The surface that the binder covers is a stretch of helices with two characters. Glutamates make much of it negative, while small patches of valine, alanine and isoleucine offer greasy footholds between the glutamines. The protein is the heterocyst frequency control protein PatD from Cyanobacteriota; heterocysts are the specialized nitrogen-fixing cells of some cyanobacteria.

Target sequence: MLPLSYRERYQVFLETLKQLQEHLHTDFNPKQLKAIFSQLQAQFQEEIMSLTGEELTGETRSRWQSSQTEVHRMMRLLQNDMMFLQTSRSSQTSQQRLTTVRDRVGKLIDFADAFTKE

The binder is a nanobody, a single antibody domain that grips through three loops called CDR1, CDR2 and CDR3. Its residues are numbered sequentially along the chain, not by an antibody scheme.

Starting nanobody sequence: QVQLQESGGGLVQAGGSLRLSCAKSGRTYSVLVMGWFRQAPGKEREFVAAIRLVLGTTNYADSVKGRFTILRDKGMNTAYLQMNSLEPEDTAVYYCAAALRRRFSEENVRFWGQGTQVTVSS

Predicted starting complex, target first:
């Protein structure tokens, strides 16, 4: 079970992920999409990457570290996807990028949601 | 971890205007919604206005619609409440509020300002 401070940080992260997901499933405004993603990146850097796991022990720490590694990897991939989505010129390429971005956001939501629960 | 600095209150004649400011500092990237509540003497604190910082969408209490406008700066660190056509019934302590969740209600507010007195004389 994660400490309350960990769960609260993941809750903030989760709320922004859901806002991003909602925006991606509408006729999105590219400037607003960039702004939401910039906020998500700041939250990740300041609230999520700063978690050290020092308070965690045994299996809890191992499971958290493995999942955190995946969250880090998915955030890097999402950054690249978002950059390509914002620069795509063809509707087919844009749709493929959008599908990829939606999938990664969904997976990040699953990780963050699991960390908010006991 | 988030501090809210309020300013802009005071005394004004009925029909006049005031502009409240609320600047956030600290771990500000976690704030999703900013807004104001107010509390008149002898009454419960009530919602006034809110703005989603990234999307810019706004909500208003019915009692202030058309008279009050909530705005934010481009940096999304300061919210403003432009209060026009003020009435004596608008006299209250106005509290800036910040939420870390998309819903903006008194129970979801995480950080409160200290309050700014607004007094509207007839």
């Amino acid at each position: 079970m994660l400490p309350l401070s960990y769960r609260e940080r993941y809750q903030v992260f989760l709320e922004t992920l859901k806002q991003l997901q909602e925006h991606l499933h509408t006729d999105f405004n590219p400037k607003q999409l960039k702004a939401i993603f910039s906020q998500l990146q700041a939250q990740f850097q300041e609230e999520i990457m700063s978690l050290t796991g020092e308070e965690l022990t045994g299996e809890t720490r191992s499971r958290w570290q493995s999942s955190q590694t995946e969250v880090h990897r998915m955030m890097r991939l999402l950054q690249n996807d978002m950059m390509f989505l914002q620069t795509s010129r063809s509707s087919q390429t844009s749709q493929q990028r959008l599908t990829t971005v939606r999938d990664r956001v969904g997976k990040l939501i699953d990780f963050a949601d699991a960390f908010t629960k006991e | 971890q988030v501090q809210l600095q309020e300013s802009g209150g005071g005394l004004v004649q009925a029909g006049g205007s005031l502009r409240l400011s609320c600047a956030k500092s600290g771990r500000t990237y976690s704030v999703l919604v900013m807004g104001w509540f107010r509390q008149a003497p002898g009454k419960e604190r009530e919602f006034v206005a809110a703005i989603r910082l990234v999307l810019g969408t706004t909500n208003y209490a019915d009692s202030v619609k058309g008279r009050f406008t909530i705005l934010r700066d481009k940096g999304m660190n300061t919210a403003y409440l432009q209060m026009n056509s003020l009435e004596p019934e608008d006299t209250a302590v106005y509290y800036c509020a910040a939420a870390l969740r998309r819903r903006f209600s008194e129970e979801n507010v995480r950080f409160w300002g200290q309050g700014t007195q607004v007094t509207v004389s007839s």

On the target, the nonpolar footholds are Val12, Ala35, Ala42 and Ile36, and the nearby acids include Glu8, Glu15, Glu22, Glu46 and Glu47. Nothing here was measured in a laboratory: the structures are computed, and each effect is called from how well a structure prediction model rates the interface. Each round changes the current lead, which at first is the starting nanobody.

## Round 1: positions 30 and 32

What happens when two CDR1 residues change together, serine 30 to aspartate and leucine 32 to tryptophan? The pair is a poorer predicted binder, so the current lead stays. In the lead, the binder's Ser30 rests against target Val12, while Leu32 makes only light contact with Glu15, Thr16, Gln39 and Gln43. The model gives no trustworthy placement for the variant. A charged aspartate probably suits greasy Val12 badly, but the two mutations cannot be separated.

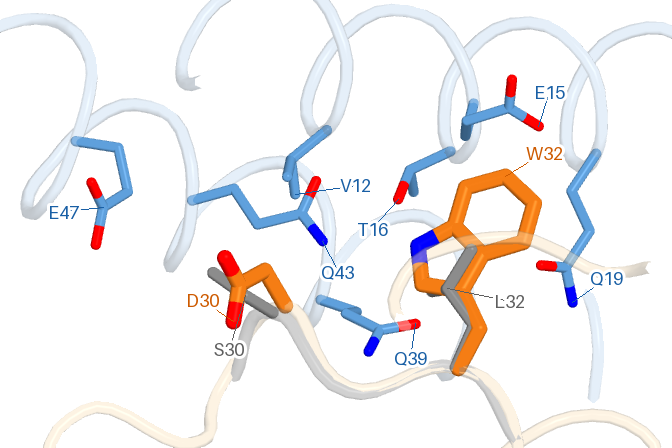
Serine 30 to aspartate and leucine 32 to tryptophan, laid onto the earlier design's pose, with old side chains gray, new ones orange and target residues, including Val12 and Glu15, blue. Each close-up shows one of several predicted models, with close polar atoms joined by dashes; the text follows the consensus of the predictions, so the two can differ.

## Round 2: position 102

Can arginine 102 in CDR3 become glutamate, reversing its charge? This mutation is predicted to be harmful, and the lead is kept. Arg102 forms salt bridges with target Glu15 and Glu22 and lies against Lys18 and Gln19. With glutamate, the interface is no longer predicted with confidence. The likely reason is simple: a negative side chain would meet two negative ones.

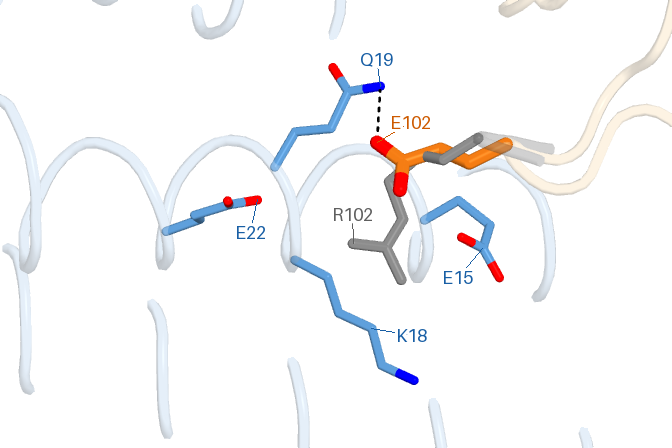
Arginine 102 to glutamate, near target residues Glu15, Lys18, Gln19 and Glu22.

## Round 3: positions 27 and 30

Would CDR1 do better with larger aromatic residues, arginine 27 to tyrosine and serine 30 to tryptophan? By the model, this double variant is less likely to bind, and it is set aside. Arg27 has a salt bridge with target Glu47, although it also sits near the like-charged Arg9. Ser30 touches Val12. No reliable new contacts can be read. Tyrosine cannot replace the salt bridge, which may contribute, but tryptophan 30 could equally be at fault.

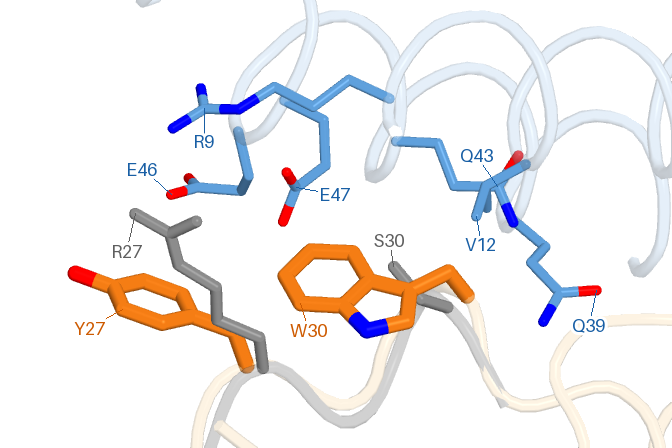
Arginine 27 to tyrosine and serine 30 to tryptophan, laid onto the earlier design's pose, near target Arg9, Val12 and Glu47.

## Round 4: position 29

How does CDR1 respond to tyrosine 29 becoming aspartate? Predicted binding is reduced, leaving the current lead in place. Tyr29 lies against target Ala42, Gln43, Glu46 and Glu47. Its side chain hydrogen-bonds to Glu47, and its backbone hydrogen-bonds to Gln39 and Gln43. The variant's arrangement is too uncertain to interpret, but a negative charge beside two glutamates would be expected to repel.

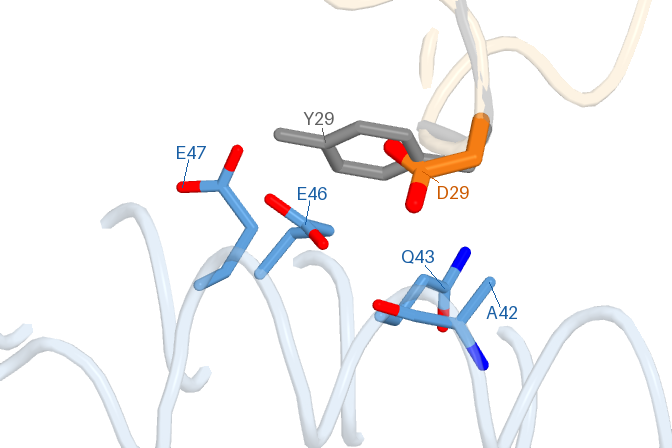
Tyrosine 29 to aspartate, laid onto the earlier design's pose, near target Ala42, Gln43, Glu46 and Glu47.

## Round 5: positions 55 and 101

Do two phenylalanines help, one replacing leucine 55 in CDR2 and the other arginine 101 in CDR3? Together they are predicted to impair binding, and neither is carried forward. Leu55 nestles against target Gln32 and Ile36; Arg101 lies along Gln11 and Glu15. The variant has no dependable predicted interface. One mutation adds bulk and the other removes a positive charge near an acid, so either could be responsible.

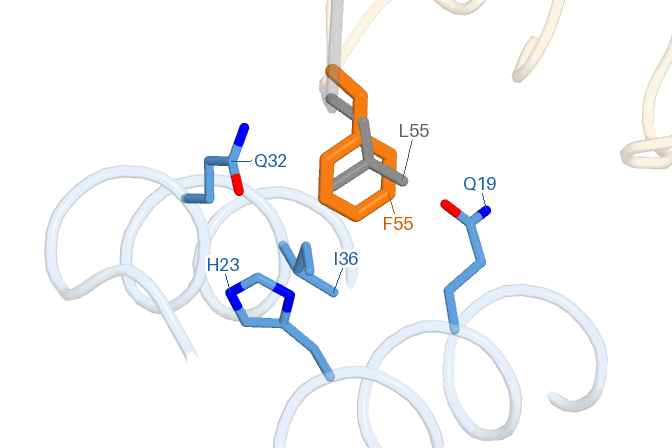
Leucine 55 to phenylalanine, near target Gln32 and Ile36.

## Round 6: position 54

Is valine 54, in CDR2, replaceable by the similarly sized but polar asparagine? The variant is a poorer predicted binder, so valine remains in the lead. Val54 sits against target Ala35, Ile36 and Gln39. Once it is asparagine, the model is unsure how the partners meet. Since size changes little, the loss probably reflects polarity: asparagine is a weaker match for alanine and isoleucine.

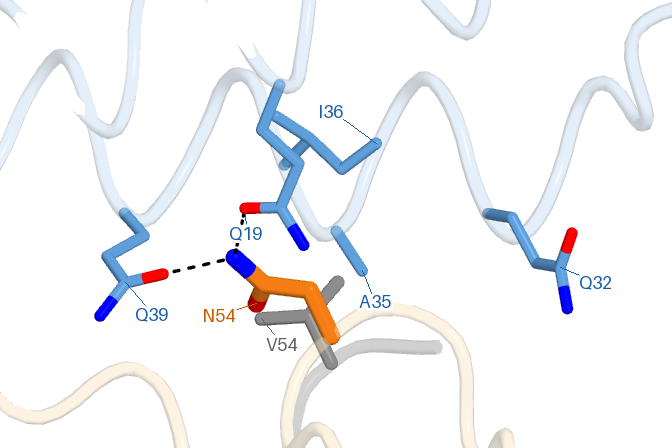
Valine 54 to asparagine, near target Ala35, Ile36 and Gln39.

## Round 7: position 32

What if leucine 32 in CDR1 becomes phenylalanine, with nothing else altered? Predicted binding is essentially unchanged, and the current lead keeps its leucine. Leu32 has only light target contacts here, whereas Phe32 settles against Gln19. The new contact brings no clear predicted benefit, perhaps because it exchanges one nonpolar side chain for another at a lightly used spot.

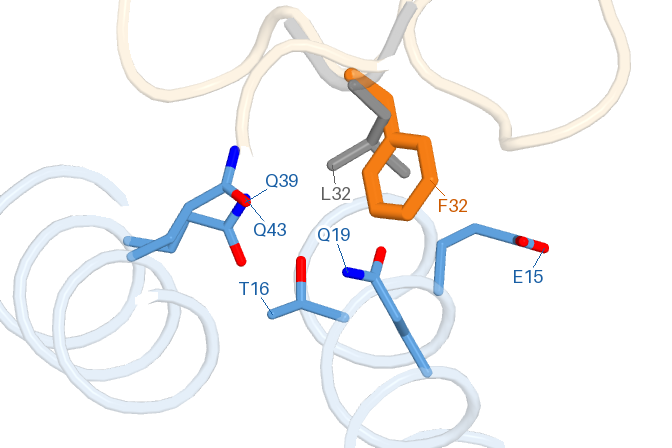
Leucine 32 to phenylalanine, near target Glu15, Thr16 and Gln19.

## Round 8: position 30

Now serine 30 alone becomes leucine: does CDR1 gain from it? Yes, predicted binding is greatly improved, and this variant becomes the current lead. Ser30 touched only target Val12; Leu30 reaches both Val12 and Glu47. Elsewhere, binder Arg52 gains a salt bridge with Glu22, and the Arg102 backbone gains a hydrogen bond to Glu15. A larger, nonpolar side chain plausibly covers Val12 better than small, polar serine.

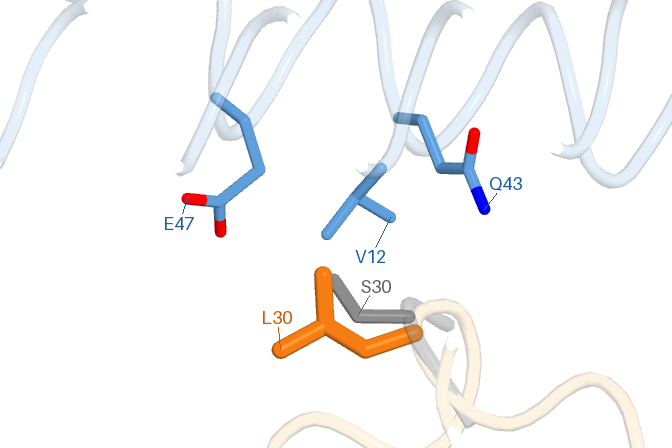
Serine 30 to leucine, near target Val12, Gln43 and Glu47.

## Round 9: positions 29 and 102

Can the new lead accept tyrosine 29 to histidine in CDR1 along with arginine 102 to lysine in CDR3? The combination is predicted to be harmful, and the lead does not change. His29 keeps every listed contact of Tyr29. Lys102 keeps its salt bridge with target Glu22 but loses the one with Glu15, and binder Arg52 loses its own bridge to Glu22. The thinner charge pairing may matter, though the round cannot clear histidine of blame.

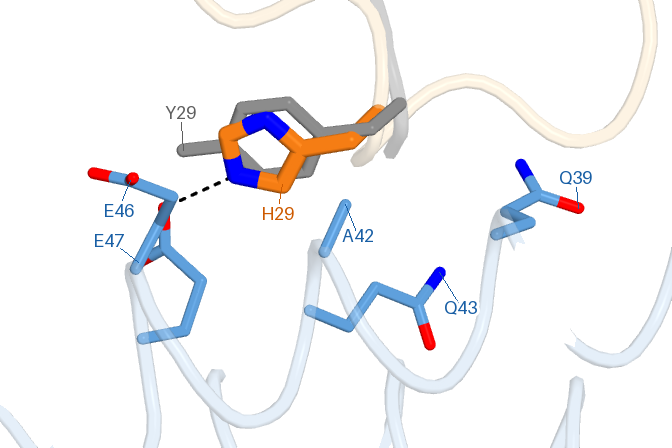
Tyrosine 29 to histidine, near target Gln39, Ala42, Gln43, Glu46 and Glu47.

## Round 10: positions 27 and 30

What follows from another CDR1 pair, arginine 27 to aspartate and leucine 30 to isoleucine? The model makes this variant much less likely to bind, so the lead holds. Arg27 had its salt bridge with target Glu47, and Leu30 touched Val12 and Glu47. Neither replacement has a placement worth reading. Aspartate near Glu47 puts like charges together, a plausible cause, but the effect of isoleucine remains unresolved.

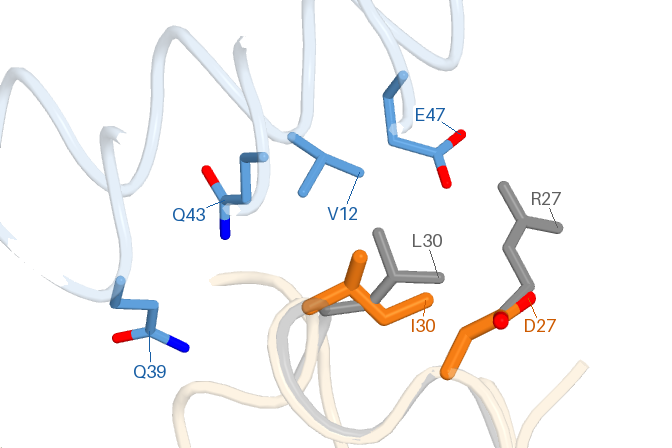
Arginine 27 to aspartate and leucine 30 to isoleucine, laid onto the earlier design's pose, near target Val12 and Glu47.

## Round 11: positions 29 and 109

Consider tyrosine 29 to leucine in CDR1, paired with valine 109 to isoleucine in CDR3: is this pair an advance? It is predicted to be very helpful and becomes the current lead. Leu29 still covers target Ala42, Gln43 and Glu46, yet gives up the contacts with Glu47 and the backbone bond to Gln39. Residue 109 has no steady target contact before or after. Nearby, binder Leu30 now also touches Arg9, and Leu32 meets Val12. Better nonpolar cover is a possible reason, but the contact changes run both ways and do not settle it, nor do they divide the credit.

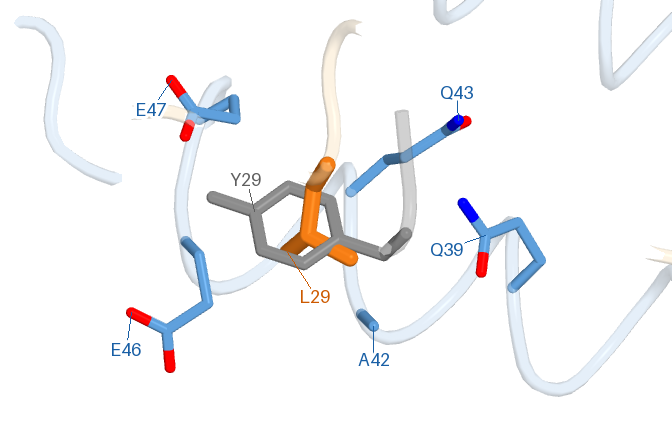
Tyrosine 29 to leucine, near target Ala42, Gln43, Glu46 and Glu47.

## Round 12: positions 29 and 100

Does the lead tolerate leucine 29 to histidine in CDR1 with leucine 100 to phenylalanine in CDR3? Predicted binding is sharply reduced, and both leucines stay. His29 actually gains listed contacts, including a hydrogen bond to target Glu47, while Phe100 still rests on Val12. However, binder Leu30 loses Arg9, and Leu32 loses Val12. More hydrogen bonds evidently do not guarantee a better prediction; polar histidine may simply suit this spot less than leucine, though phenylalanine may share the blame.

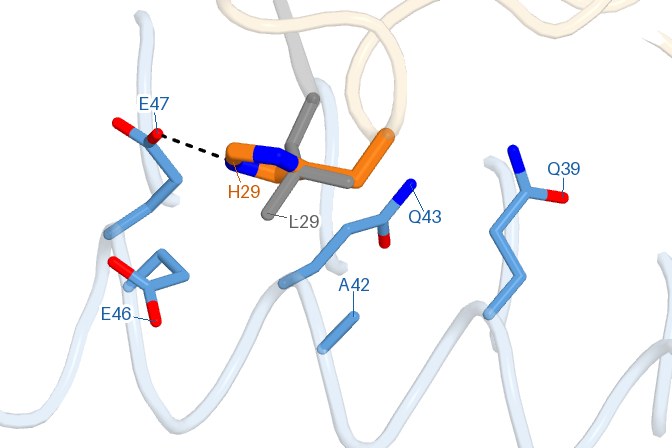
Leucine 29 to histidine, near target Gln39, Ala42, Gln43, Glu46 and Glu47.

## Round 13: position 29

How much depends on the side chain of leucine 29, if glycine removes it? A great deal: glycine is predicted to impair binding severely, and the lead survives. Leu29's contacts with target Ala42, Gln43 and Glu46 disappear, as does its backbone hydrogen bond to Gln43. Binder Val54 also loses its touch on Ile36. With a single mutation, the loss belongs to this position, most likely because glycine has no side chain to cover the surface.

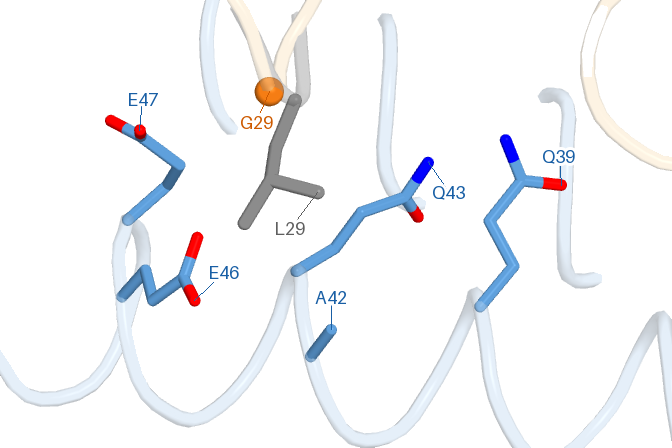
Leucine 29 to glycine, near target Ala42, Gln43 and Glu46.

## Round 14: position 101

Might arginine 101 in CDR3 be exchanged for valine, which is shorter and uncharged? The result is a poorer predicted binder, and arginine is retained. Oddly, Val101 still touches the same target residues, Gln11 and Glu15. The contact list therefore does not explain the drop by itself. Losing a positive charge close to Glu15 is one reasonable inference.

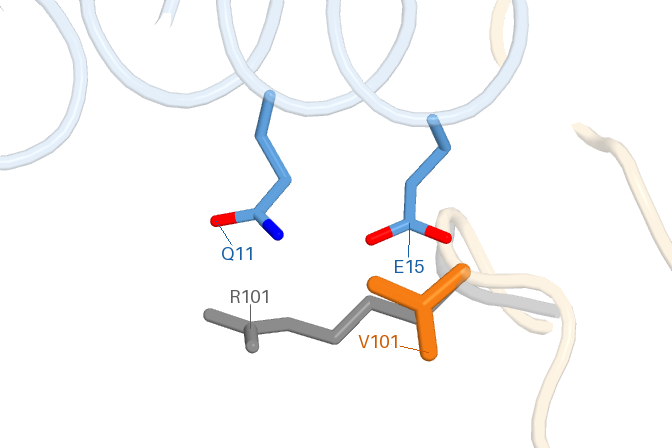
Arginine 101 to valine, near target Gln11 and Glu15.

## Round 15: position 110

At the far end of CDR3, can arginine 110 become leucine? By the model, binding becomes far less likely, so the current lead is untouched. Arg110 holds a salt bridge with target Glu8. Leucine cannot form one, and the variant's interface is no longer confidently predicted. The lost charge pairing is the natural suspect.

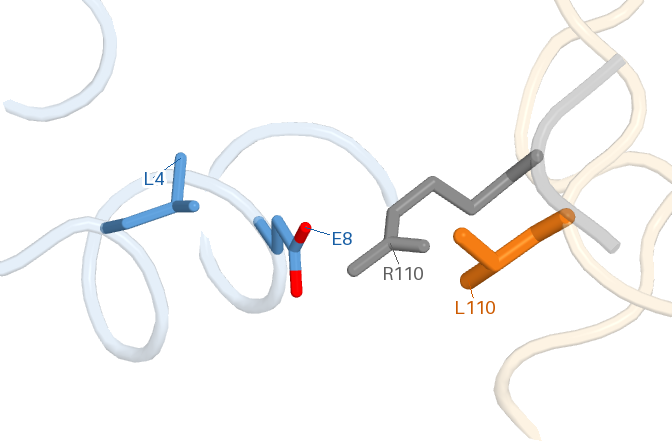
Arginine 110 to leucine, near target Leu4 and Glu8.

## Round 16: positions 30 and 100

Would two tyrosines serve better than leucine 30 in CDR1 and leucine 100 in CDR3? No, they are predicted to be strongly harmful, and the lead keeps its leucines. Tyr30 gains a hydrogen bond to target Glu47 but loses Arg9; Tyr100 still touches Val12. Binder Arg52 and Arg102 even gain polar links to Glu22 and Glu15, while Leu32 loses Val12. Added polarity near Val12 may be costly, but the gains and losses give no full explanation.

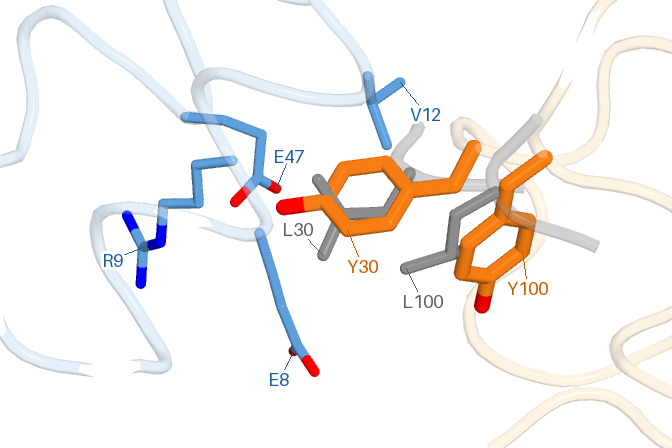
Leucine 30 to tyrosine and leucine 100 to tyrosine, near target Arg9, Val12 and Glu47.

## Round 17: positions 30 and 102

What is the effect of returning leucine 30 to serine while arginine 102 becomes leucine? Predicted binding is reduced, and the lead stands. Ser30 keeps target Val12 but loses Arg9 and Glu47. Leu102 still touches Gln19 and gains a backbone hydrogen bond to Glu15, yet both salt bridges, to Glu15 and Glu22, are gone. Less nonpolar cover and less charge pairing both fit the result, in unknown shares.

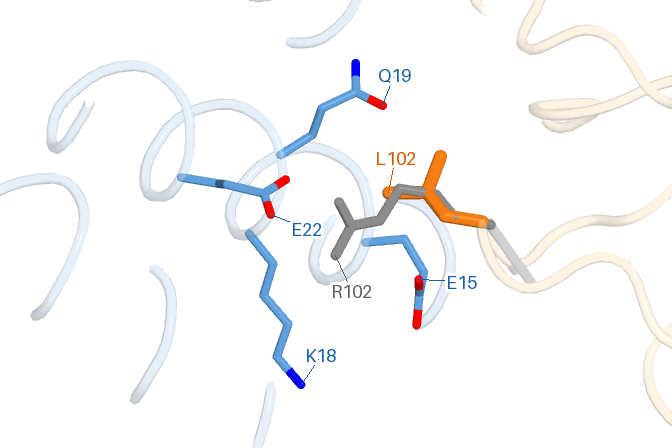
Arginine 102 to leucine, near target Glu15, Gln19 and Glu22.

## Round 18: positions 55 and 110

Finally, can leucine 55 in CDR2 become histidine while arginine 110 in CDR3 becomes lysine? This pair is a much poorer predicted binder and is not adopted. Leu55 covers target Gln32 and Ile36, and Arg110 pairs with Glu8. The variant offers no interface firm enough to compare. Lysine preserves the positive charge, so polar histidine beside Ile36 may be the larger problem, but that remains a guess.

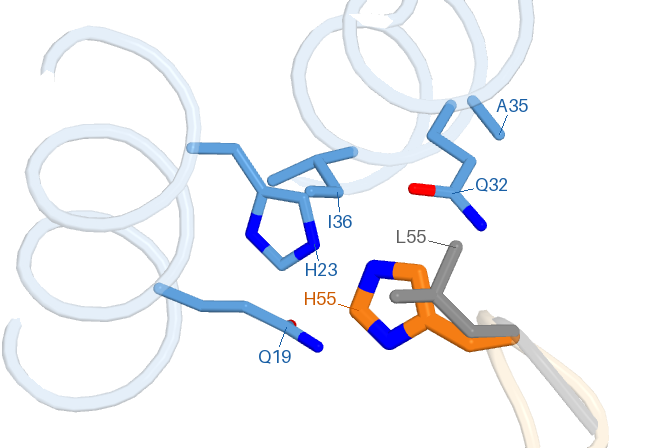
Leucine 55 to histidine, laid onto the earlier design's pose, near target Gln32, Ala35 and Ile36.

## The design that remains

The best design is the lead from round 11. It differs from the start by serine 30 to leucine, tyrosine 29 to leucine and valine 109 to isoleucine, and it is a far better predicted binder.

Final nanobody sequence: QVQLQESGGGLVQAGGSLRLSCAKSGRTLLVLVMGWFRQAPGKEREFVAAIRLVLGTTNYADSVKGRFTILRDKGMNTAYLQMNSLEPEDTAVYYCAAALRRRFSEENIRFWGQGTQVTVSS

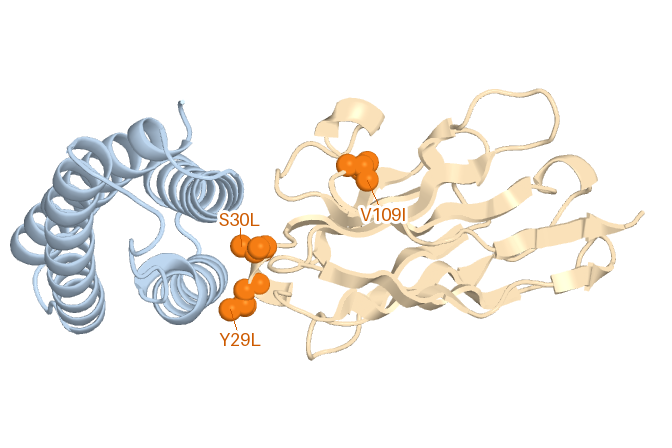
The whole final complex, with the target pale blue, the binder pale orange and the side chains that differ from the start shown as orange spheres.

## What this target wants from a binder

The predictions favor a greasy center with positive charge around it. In CDR1, leucine at position 30 has the clearest support, because changing serine to leucine helped on its own beside target Val12. Leucine at 29 also looks favorable over Ala42 and Gln43; glycine there is clearly costly, though the gain over tyrosine arrived together with isoleucine 109. Position 32 appears more forgiving, accepting leucine or phenylalanine.

In CDR2, valine 54 suits Ala35 and Ile36 better than asparagine does. Leucine 55 is worth keeping beside Ile36, but its replacements were only tried alongside other mutations. The same doubt applies to leucine 100 in CDR3, against Val12.

The arginines answer the target's acids. Arg102 faces Glu15 and Glu22, and Arg110 faces Glu8; reversing the first charge or removing the second is predicted to hurt. Arg101 also outperforms valine near Glu15. Lysine at 102 or 110 remains unresolved, as does the exact value of Arg27 near Glu47.

What the predictions advise against is negative charge facing the glutamates, polar replacements over the nonpolar patches, and trust in contact counts alone: histidine at 29 made more listed contacts than leucine, yet its variant fared far worse.